# Side-chain substitutions in a minibinder for Rpo6

The target is DNA-directed RNA polymerase subunit Rpo6.

Target sequence: MGPPKLTRFERARIVGARALQIAMGAPILIKPSKIPTNPIDIAIEELKRGVLPITIRRTLPDGVTYQDIPIKWLL

Starting minibinder: MLSLAELDALTGDDGSDAMVVEFRGSDGTTYRLTFDLDSDDDADDIERRVRSVLSKFSGISSRRKRNITNIIIFVFLAFRRFFRRRRRRRR

Computed backbone of the complex, before any changes:
Amino acid sequence: MGPPKLTRFERARIVGARALQIAMGAPILIKPSKIPTNPIDIAIEELKRGVLPITIRRTLPDGVTYQDIPIKWLL
Amino acid sequence: MLSLAELDALTGDDGSDAMVVEFRGSDGTTYRLTFDLDSDDDADDIERRVRSVLSKFSGISSRRKRNITNIIIFVFLAFRRFFRRRRRRRR
């Protein structure tokens, strides 16, 4: 099954990908509680709140089989 | 003129030595930057390459260019730090 939570690498990949979407004008999925933040900080908050509808693919130990896991299960 | 329509950060599997960013134009034209995680490129090197690709597109505000560039630098530095930690643990 792999690690029970997102790894540091997985978090960086998700945050980077979402931040790029935000920079390109994608609608923000949360309301900032305070002063406007940059796309990276917005993406981090969206991830923290579990609102991102993203799955990740993890390869099983056999190196050829994979599973797709909704990231909300790994927060 | 060519407008930037999509921007994807493509990375290999955990353990890859490359980070790929794909810039897709409104007419389907695609530019791909590959960043070597086993390099000593600094933020200025990354910025120069990203801005060179962004110059191929029209209609991108200075703020959007800055945001895109900073995000790519952020991800590259994070991926390289993780890549370097894995290599040091092996040797």
């Amino acid at each position: 099954m792999g690690p029970p939570k997102l790894t540091r690498f997985e978090r960086a990949r998700i945050v980077g990908a979402r931040a790029l979407q935000i920079a390109m004008g994608a609608p923000i999925l949360i309301k900032p509680s305070k002063i406007p933040t940059n796309p990276i900080d917005i993406a981090i908050e969206e991830l923290k709140r579990g609102v991102l509808p993203i799955t990740i693919r993890r390869t099983l130990p056999d190196g050829v089989t994979y599973q797709d896991i909704p990231i909300k299960w790994l927060l | 003129m060519l407008s930037l329509a999509e921007l994807d950060a493509l990375t290999g599997d955990d353990g890859s030595d490359a980070m790929v960013v794909e810039f897709r134009g409104s007419d389907g034209t695609t530019y791909r930057l590959t960043f070597d995680l086993d390099s000593d490129d600094d933020a200025d090197d990354i910025e120069r390459r990203v801005r060179s690709v962004l110059s191929k597109f029209s209609g991108i505000s200075s703020r959007r260019k800055r945001n895109i560039t900073n995000i790519i630098i952020f991800v590259f530095l994070a991926f390289r730090r993780f890549f370097r930690r894995r290599r040091r643990r092996r040797r």

Every structure and every effect on binding described here was predicted by computer, and none was measured.

## Round 1: F74N

F74N, in the binder's second helix, came out far behind the starting design in the prediction. The phenylalanine had rested against target V15 and I40, whereas the asparagine variant could not be placed on the target with confidence. A small, polar amide was probably a poor cover for these hydrophobic side chains.

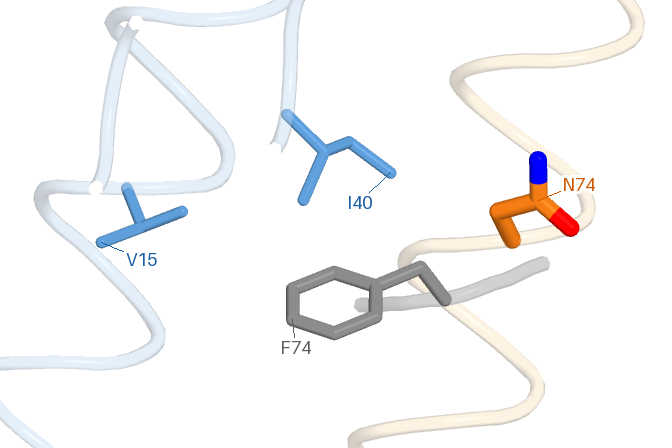
F74N near target V15 and I40, with the old side chain in gray, the new one in orange and target residues in blue. The close-ups each come from a single predicted structure, whose polar contacts are dashed; the text counts only contacts that most of the models share.

## Round 2: F74W

F74W came out ahead of the starting design in the prediction and became the current lead. Tryptophan kept the contacts with target V15 and I40 and also reached A12, although binder L7 lost its contact with target M24. The larger ring system plausibly buried more of the nonpolar patch.

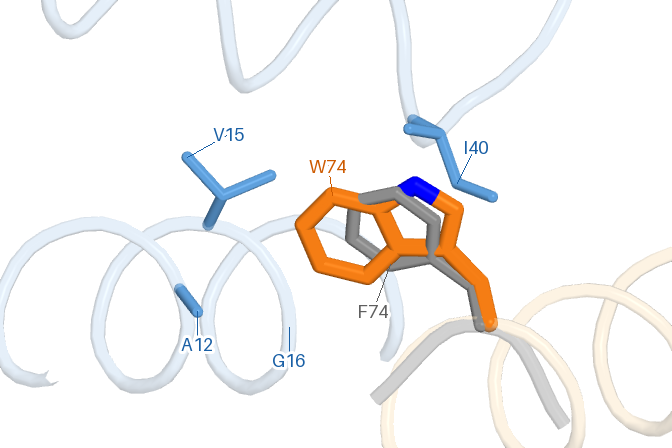
F74W beside target A12, V15, G16 and I40.

## Round 3: I68L

With I68L, also in the second helix, the prediction stayed level with the current lead. Isoleucine had only grazed target L20, A23 and M24, while leucine settled more firmly against A23 and M24. Either hydrophobic shape seemed acceptable here, and I68 was retained.

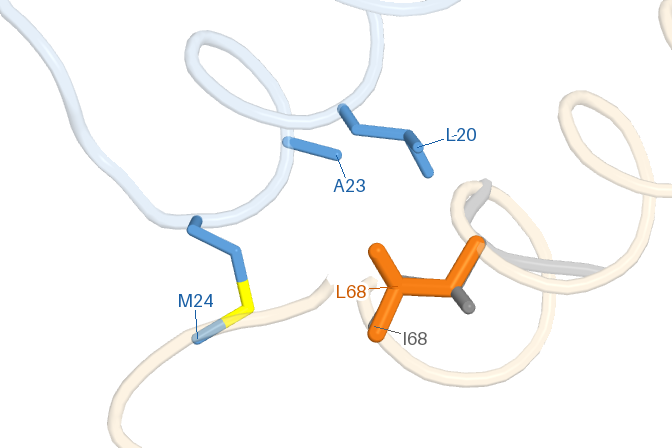
I68L with target L20, A23 and M24.

## Round 4: D14V, R64H and N70F

Together, D14V, R64H and N70F fell far behind the current lead, with no reliable binding position predicted. Binder D14, in a loop, had lain against target F9. In the second helix, R64 had hydrogen-bonded to the backbone of target A23 and contacted M24, while N70 had skimmed I40. Histidine may have been too short to make arginine's hydrogen bond, but no single substitution could be blamed.

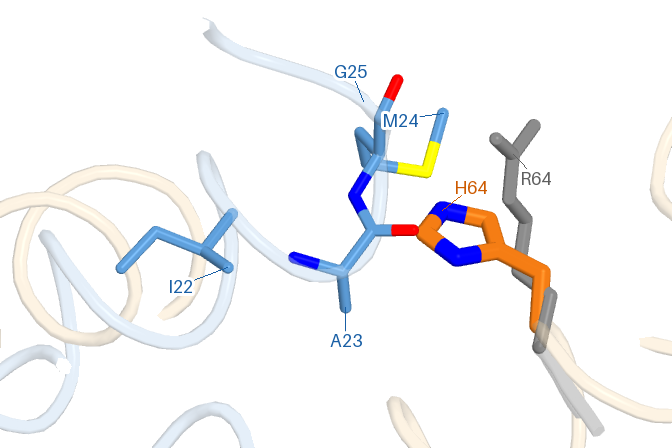
R64H, overlaid on the earlier design's pose, near target A23, M24 and G25.

## Round 5: F79R

The prediction put F79R far behind the current lead. From the second helix, F79 had nestled against target F9, A12 and R13; with arginine, the model found no convincing arrangement of the complex. Replacing a hydrophobic ring with a positive charge beside target R13 probably sacrificed packing and added repulsion.

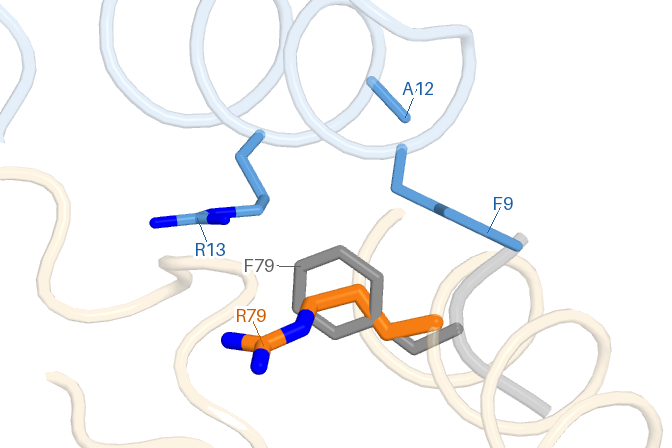
F79R next to target F9, A12 and R13.

## Round 6: F82D

F82D left the prediction essentially unchanged, and the current lead stood. Farther along the second helix, F82 had leaned on target R8 and F9, whereas aspartate only brushed F9. This ring appeared dispensable, perhaps because it lay at the edge of the interface.

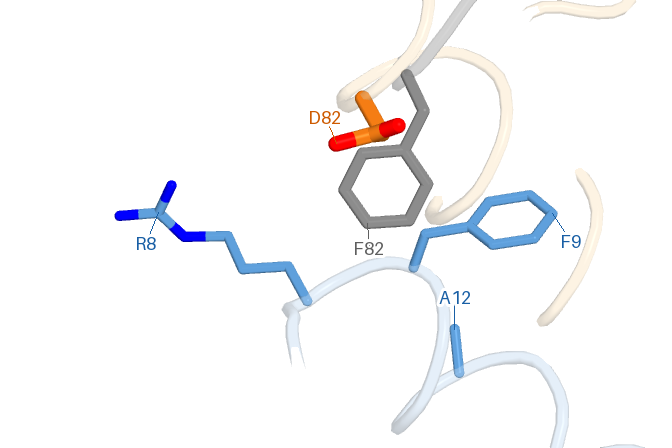
F82D near target R8, F9 and A12.

## Round 7: V75T

V75T finished about even with the current lead in the prediction and was not kept. At this second-helix position, valine and threonine both made only glancing contact with target G16, and binder L7 regained target M24 in the variant. Threonine's similar size and branching probably let it fit despite its hydroxyl group.

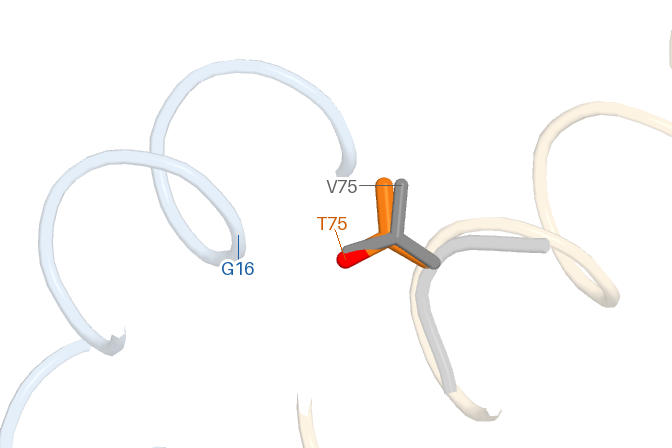
V75T opposite target G16.

## Round 8: N70M, I71M and A78W

N70M, I71M and A78W, all in the second helix, came out far behind the current lead in the prediction. Binder I71 had fitted among target A19, L20, P39 and I40, while N70 had lightly touched target I40 and A78 had grazed target A12. The variant had no dependable placement. Tryptophan may have crowded the space that alanine occupied, or methionine may have fitted less well than isoleucine; the round could not separate these possibilities.

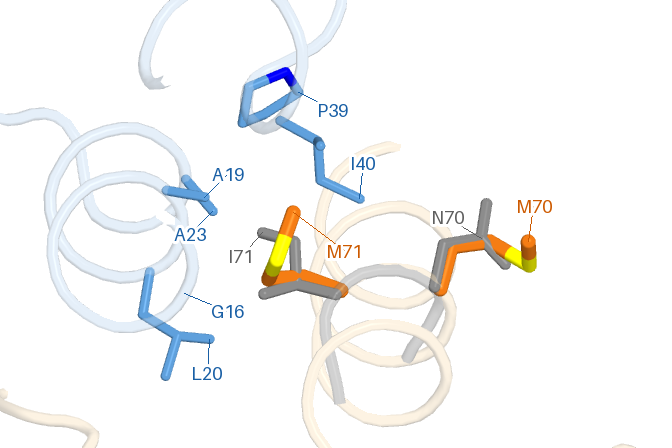
I71M and N70M, overlaid on the earlier design's pose, near target A19, L20, P39 and I40.

## Round 9: N67A

The prediction for N67A was neither ahead nor behind, so the current lead remained. Asparagine, in the second helix, had sat against target P39, while alanine made faint contact with P39 and A23. The amide evidently contributed little that the model depended on.

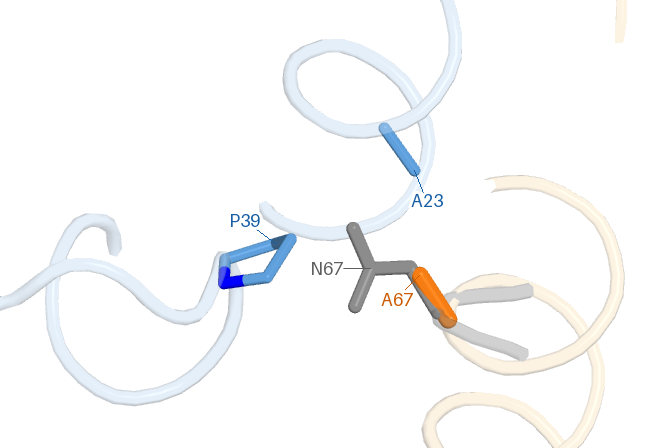
N67A beside target A23 and P39.

## Round 10: L4Y, N67D and I71E

Combining L4Y, N67D and I71E left the design far behind the current lead, without a credible predicted complex. Binder L4, in the first strand, had contacted target M24, N67 had met target P39, and I71 had occupied the site formed by target A19, L20, P39 and I40. Burying a glutamate among those nonpolar residues would be costly, making I71E a likely suspect, though it was never tested alone.

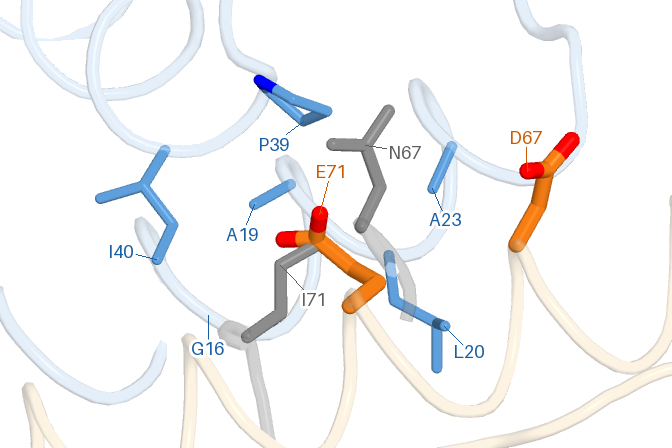
I71E and N67D with target A19, L20, A23, P39 and I40.

## Round 11: L7V, F79L and F82H

L7V, F79L and F82H together kept pace with the current lead in the prediction and were not carried forward. In the first strand, valine held L7's contact with target L20 and added M24. Leucine at 79 kept target F9 and A12 but lost R13, and histidine at 82 still met target R8 and F9.

Binder D13 also gained a hydrogen bond to target T59, and binder D14 touched and hydrogen-bonded to target T7. Leucine thus seemed an adequate hydrophobic substitute at 79, although these gains could have masked a loss.

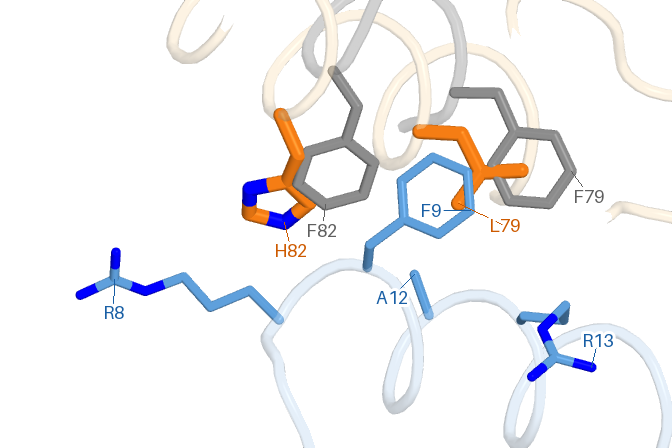
F79L and F82H near target R8, F9, A12 and R13.

## Round 12: F79W

F79W came out behind the current lead in the prediction. Tryptophan preserved phenylalanine's contacts with target F9 and R13 but no longer lay against A12. The ring system that suited position 74 may have been too bulky to sit closely here.

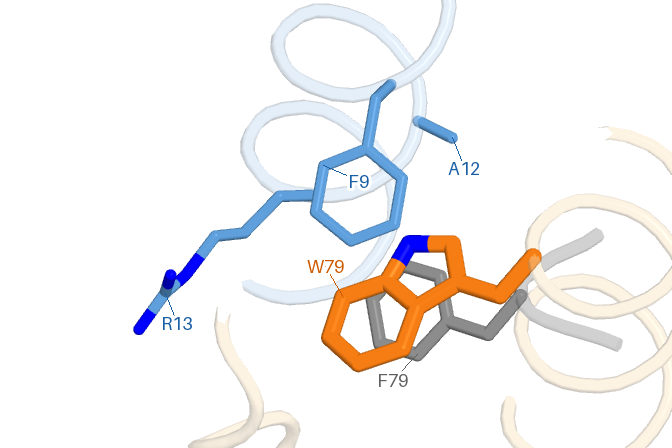
F79W with target F9, A12 and R13.

## Round 13: T11V, D14E and A78G

In the prediction, T11V, D14E and A78G trailed the current lead. Positions 11, in the first strand, and 14 both stayed against target F9, and V11 added a backbone hydrogen bond to target R13. Glycine lost A78's light contact with target A12, while binder W74 also lost A12 and binder F82 lost target R8. Glycine tends to destabilize helices and may have loosened this stretch, but its effect was not isolated.

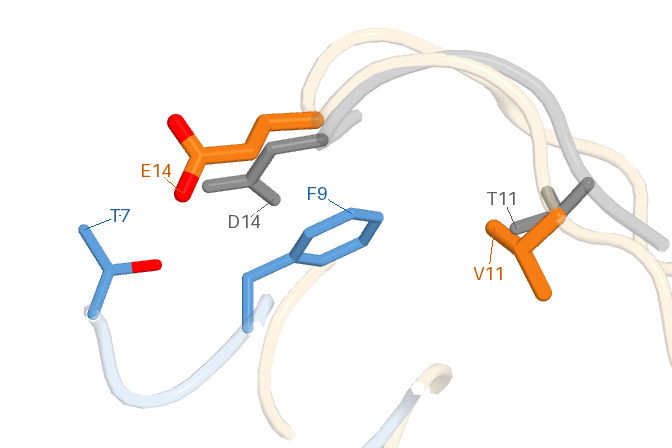
T11V and D14E near target T7 and F9.

## Round 14: D14M

D14M made no real difference to the prediction and was set aside. Methionine lay against target F9, just as aspartate had. Since an acidic and a nonpolar side chain served about equally, this loop position seemed to place little demand on chemistry.

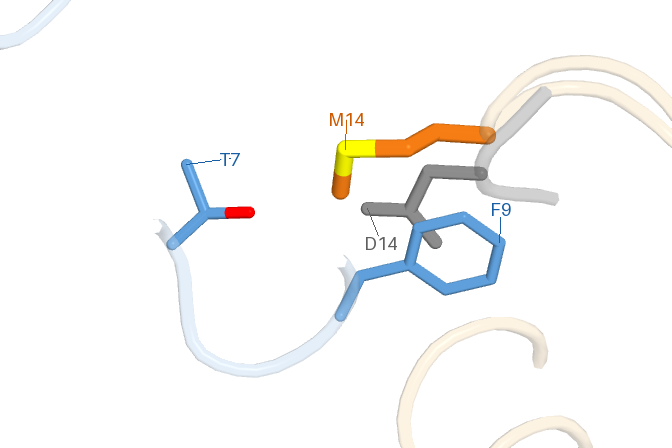
D14M beside target T7 and F9.

## Round 15: D13S, D14E and R63K

The trio of D13S, D14E and R63K tied with the current lead in the prediction, and none was retained. In the loop, position 13 still skimmed target F9 and position 14 still rested on it. Neither arginine nor lysine at 63, in the second helix, contacted the target consistently. The tolerance of D14E here suggested that it was not the main problem in round 13.

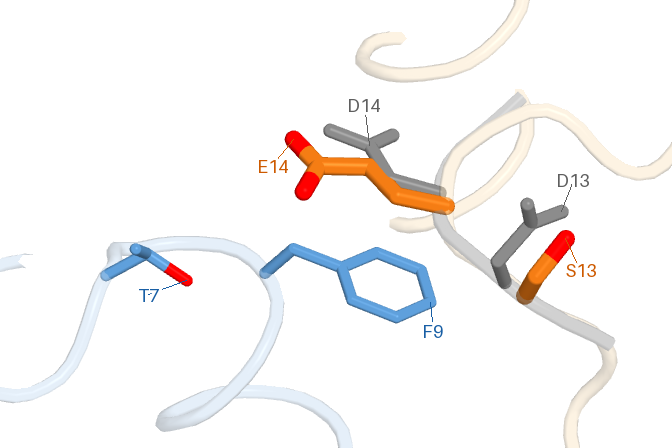
D14E and D13S near target T7 and F9.

## Round 16: S3R, A5L and F82D

S3R, A5L and F82D came out ahead in the prediction, and this variant, still carrying F74W, became the current lead. In the first strand, R3 brushed target M24, which serine had not steadily reached, while L5 gave up alanine's slight contact with it. D82 again lost target R8 and only grazed F9.

Elsewhere, binder L2 gained target M24 and binder L4 gained target A17 and L20, while binder L7 lost L20 and binder D14 lost target F9. Because F82D alone had been neutral, the gain plausibly involved a repositioning of the binder's N-terminal leucines, though neither S3R nor A5L could be credited individually.

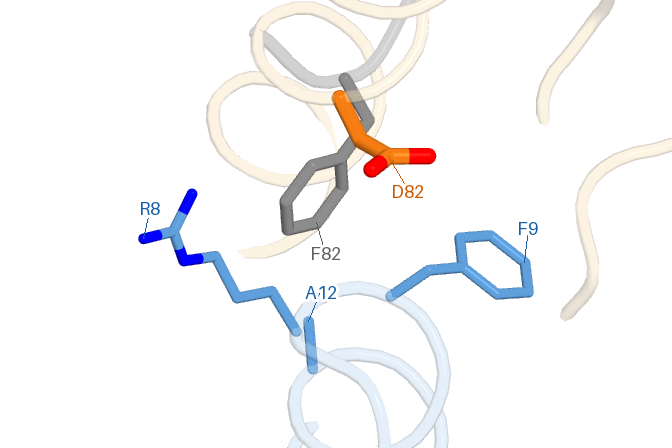
F82D alongside target R8, F9 and A12.

## Round 17: D8E, I71V and V75I

D8E, I71V and V75I slipped behind the current lead in the prediction. Binder D8, in the first strand, had contacted target R13 and formed a salt bridge with it, whereas glutamate merely brushed target L20. V71 kept target A19, L20, P39 and I40 but lost G16, while I75 kept G16 and added L20.

Binder L7 gained target L20 and M24, and W74 gained target G16, but the contacts that L2 and L4 had acquired in round 16 disappeared. Losing these and the salt bridge may have outweighed the new packing.

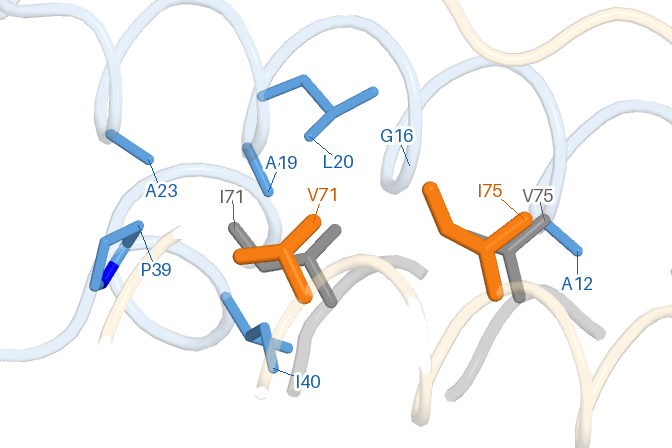
I71V and V75I with target G16, A19, L20, P39 and I40.

## The final design and what Rpo6 favors

The best design overall came from round 16 and carried S3R, A5L, F74W and F82D. It came out ahead of the starting design, with a confidently predicted interface.

Final sequence: MLRLLELDALTGDDGSDAMVVEFRGSDGTTYRLTFDLDSDDDADDIERRVRSVLSKFSGISSRRKRNITNIIIWVFLAFRRDFRRRRRRRR

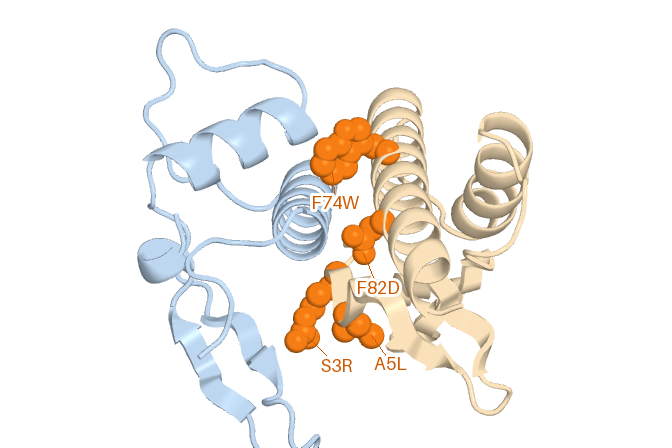
The whole final complex, with the target in pale blue, the binder in pale orange and side chains that differ from the start as orange spheres.

The predictions favored hydrophobic side chains along the binder's second helix, each sized to its site. Position 74 did best with tryptophan over target A12, V15 and I40. Position 79 suited phenylalanine against target F9, A12 and R13, with leucine tolerated in combination. I71 sat among target G16, A19, L20, P39 and I40, and every variant that replaced it fell behind, though all carried other substitutions.

Around this core, binder L2, L4, L7, F23 and I68 covered the target's largely nonpolar stretch from G16 to M24. Binder D8 supplied the salt bridge to target R13, and binder R64 the hydrogen bond to the backbone of target A23. Both looked worth keeping, although neither was tested alone. Binder positions 14, 67, 68, 75 and 82 each accepted a substitution with little predicted effect.

The predictions argued most clearly against a small polar residue at 74, and against positive charge or extra bulk at 79. More tentatively, they disfavored an acidic side chain at 71 and replacing the alanine at 78 with either glycine or tryptophan.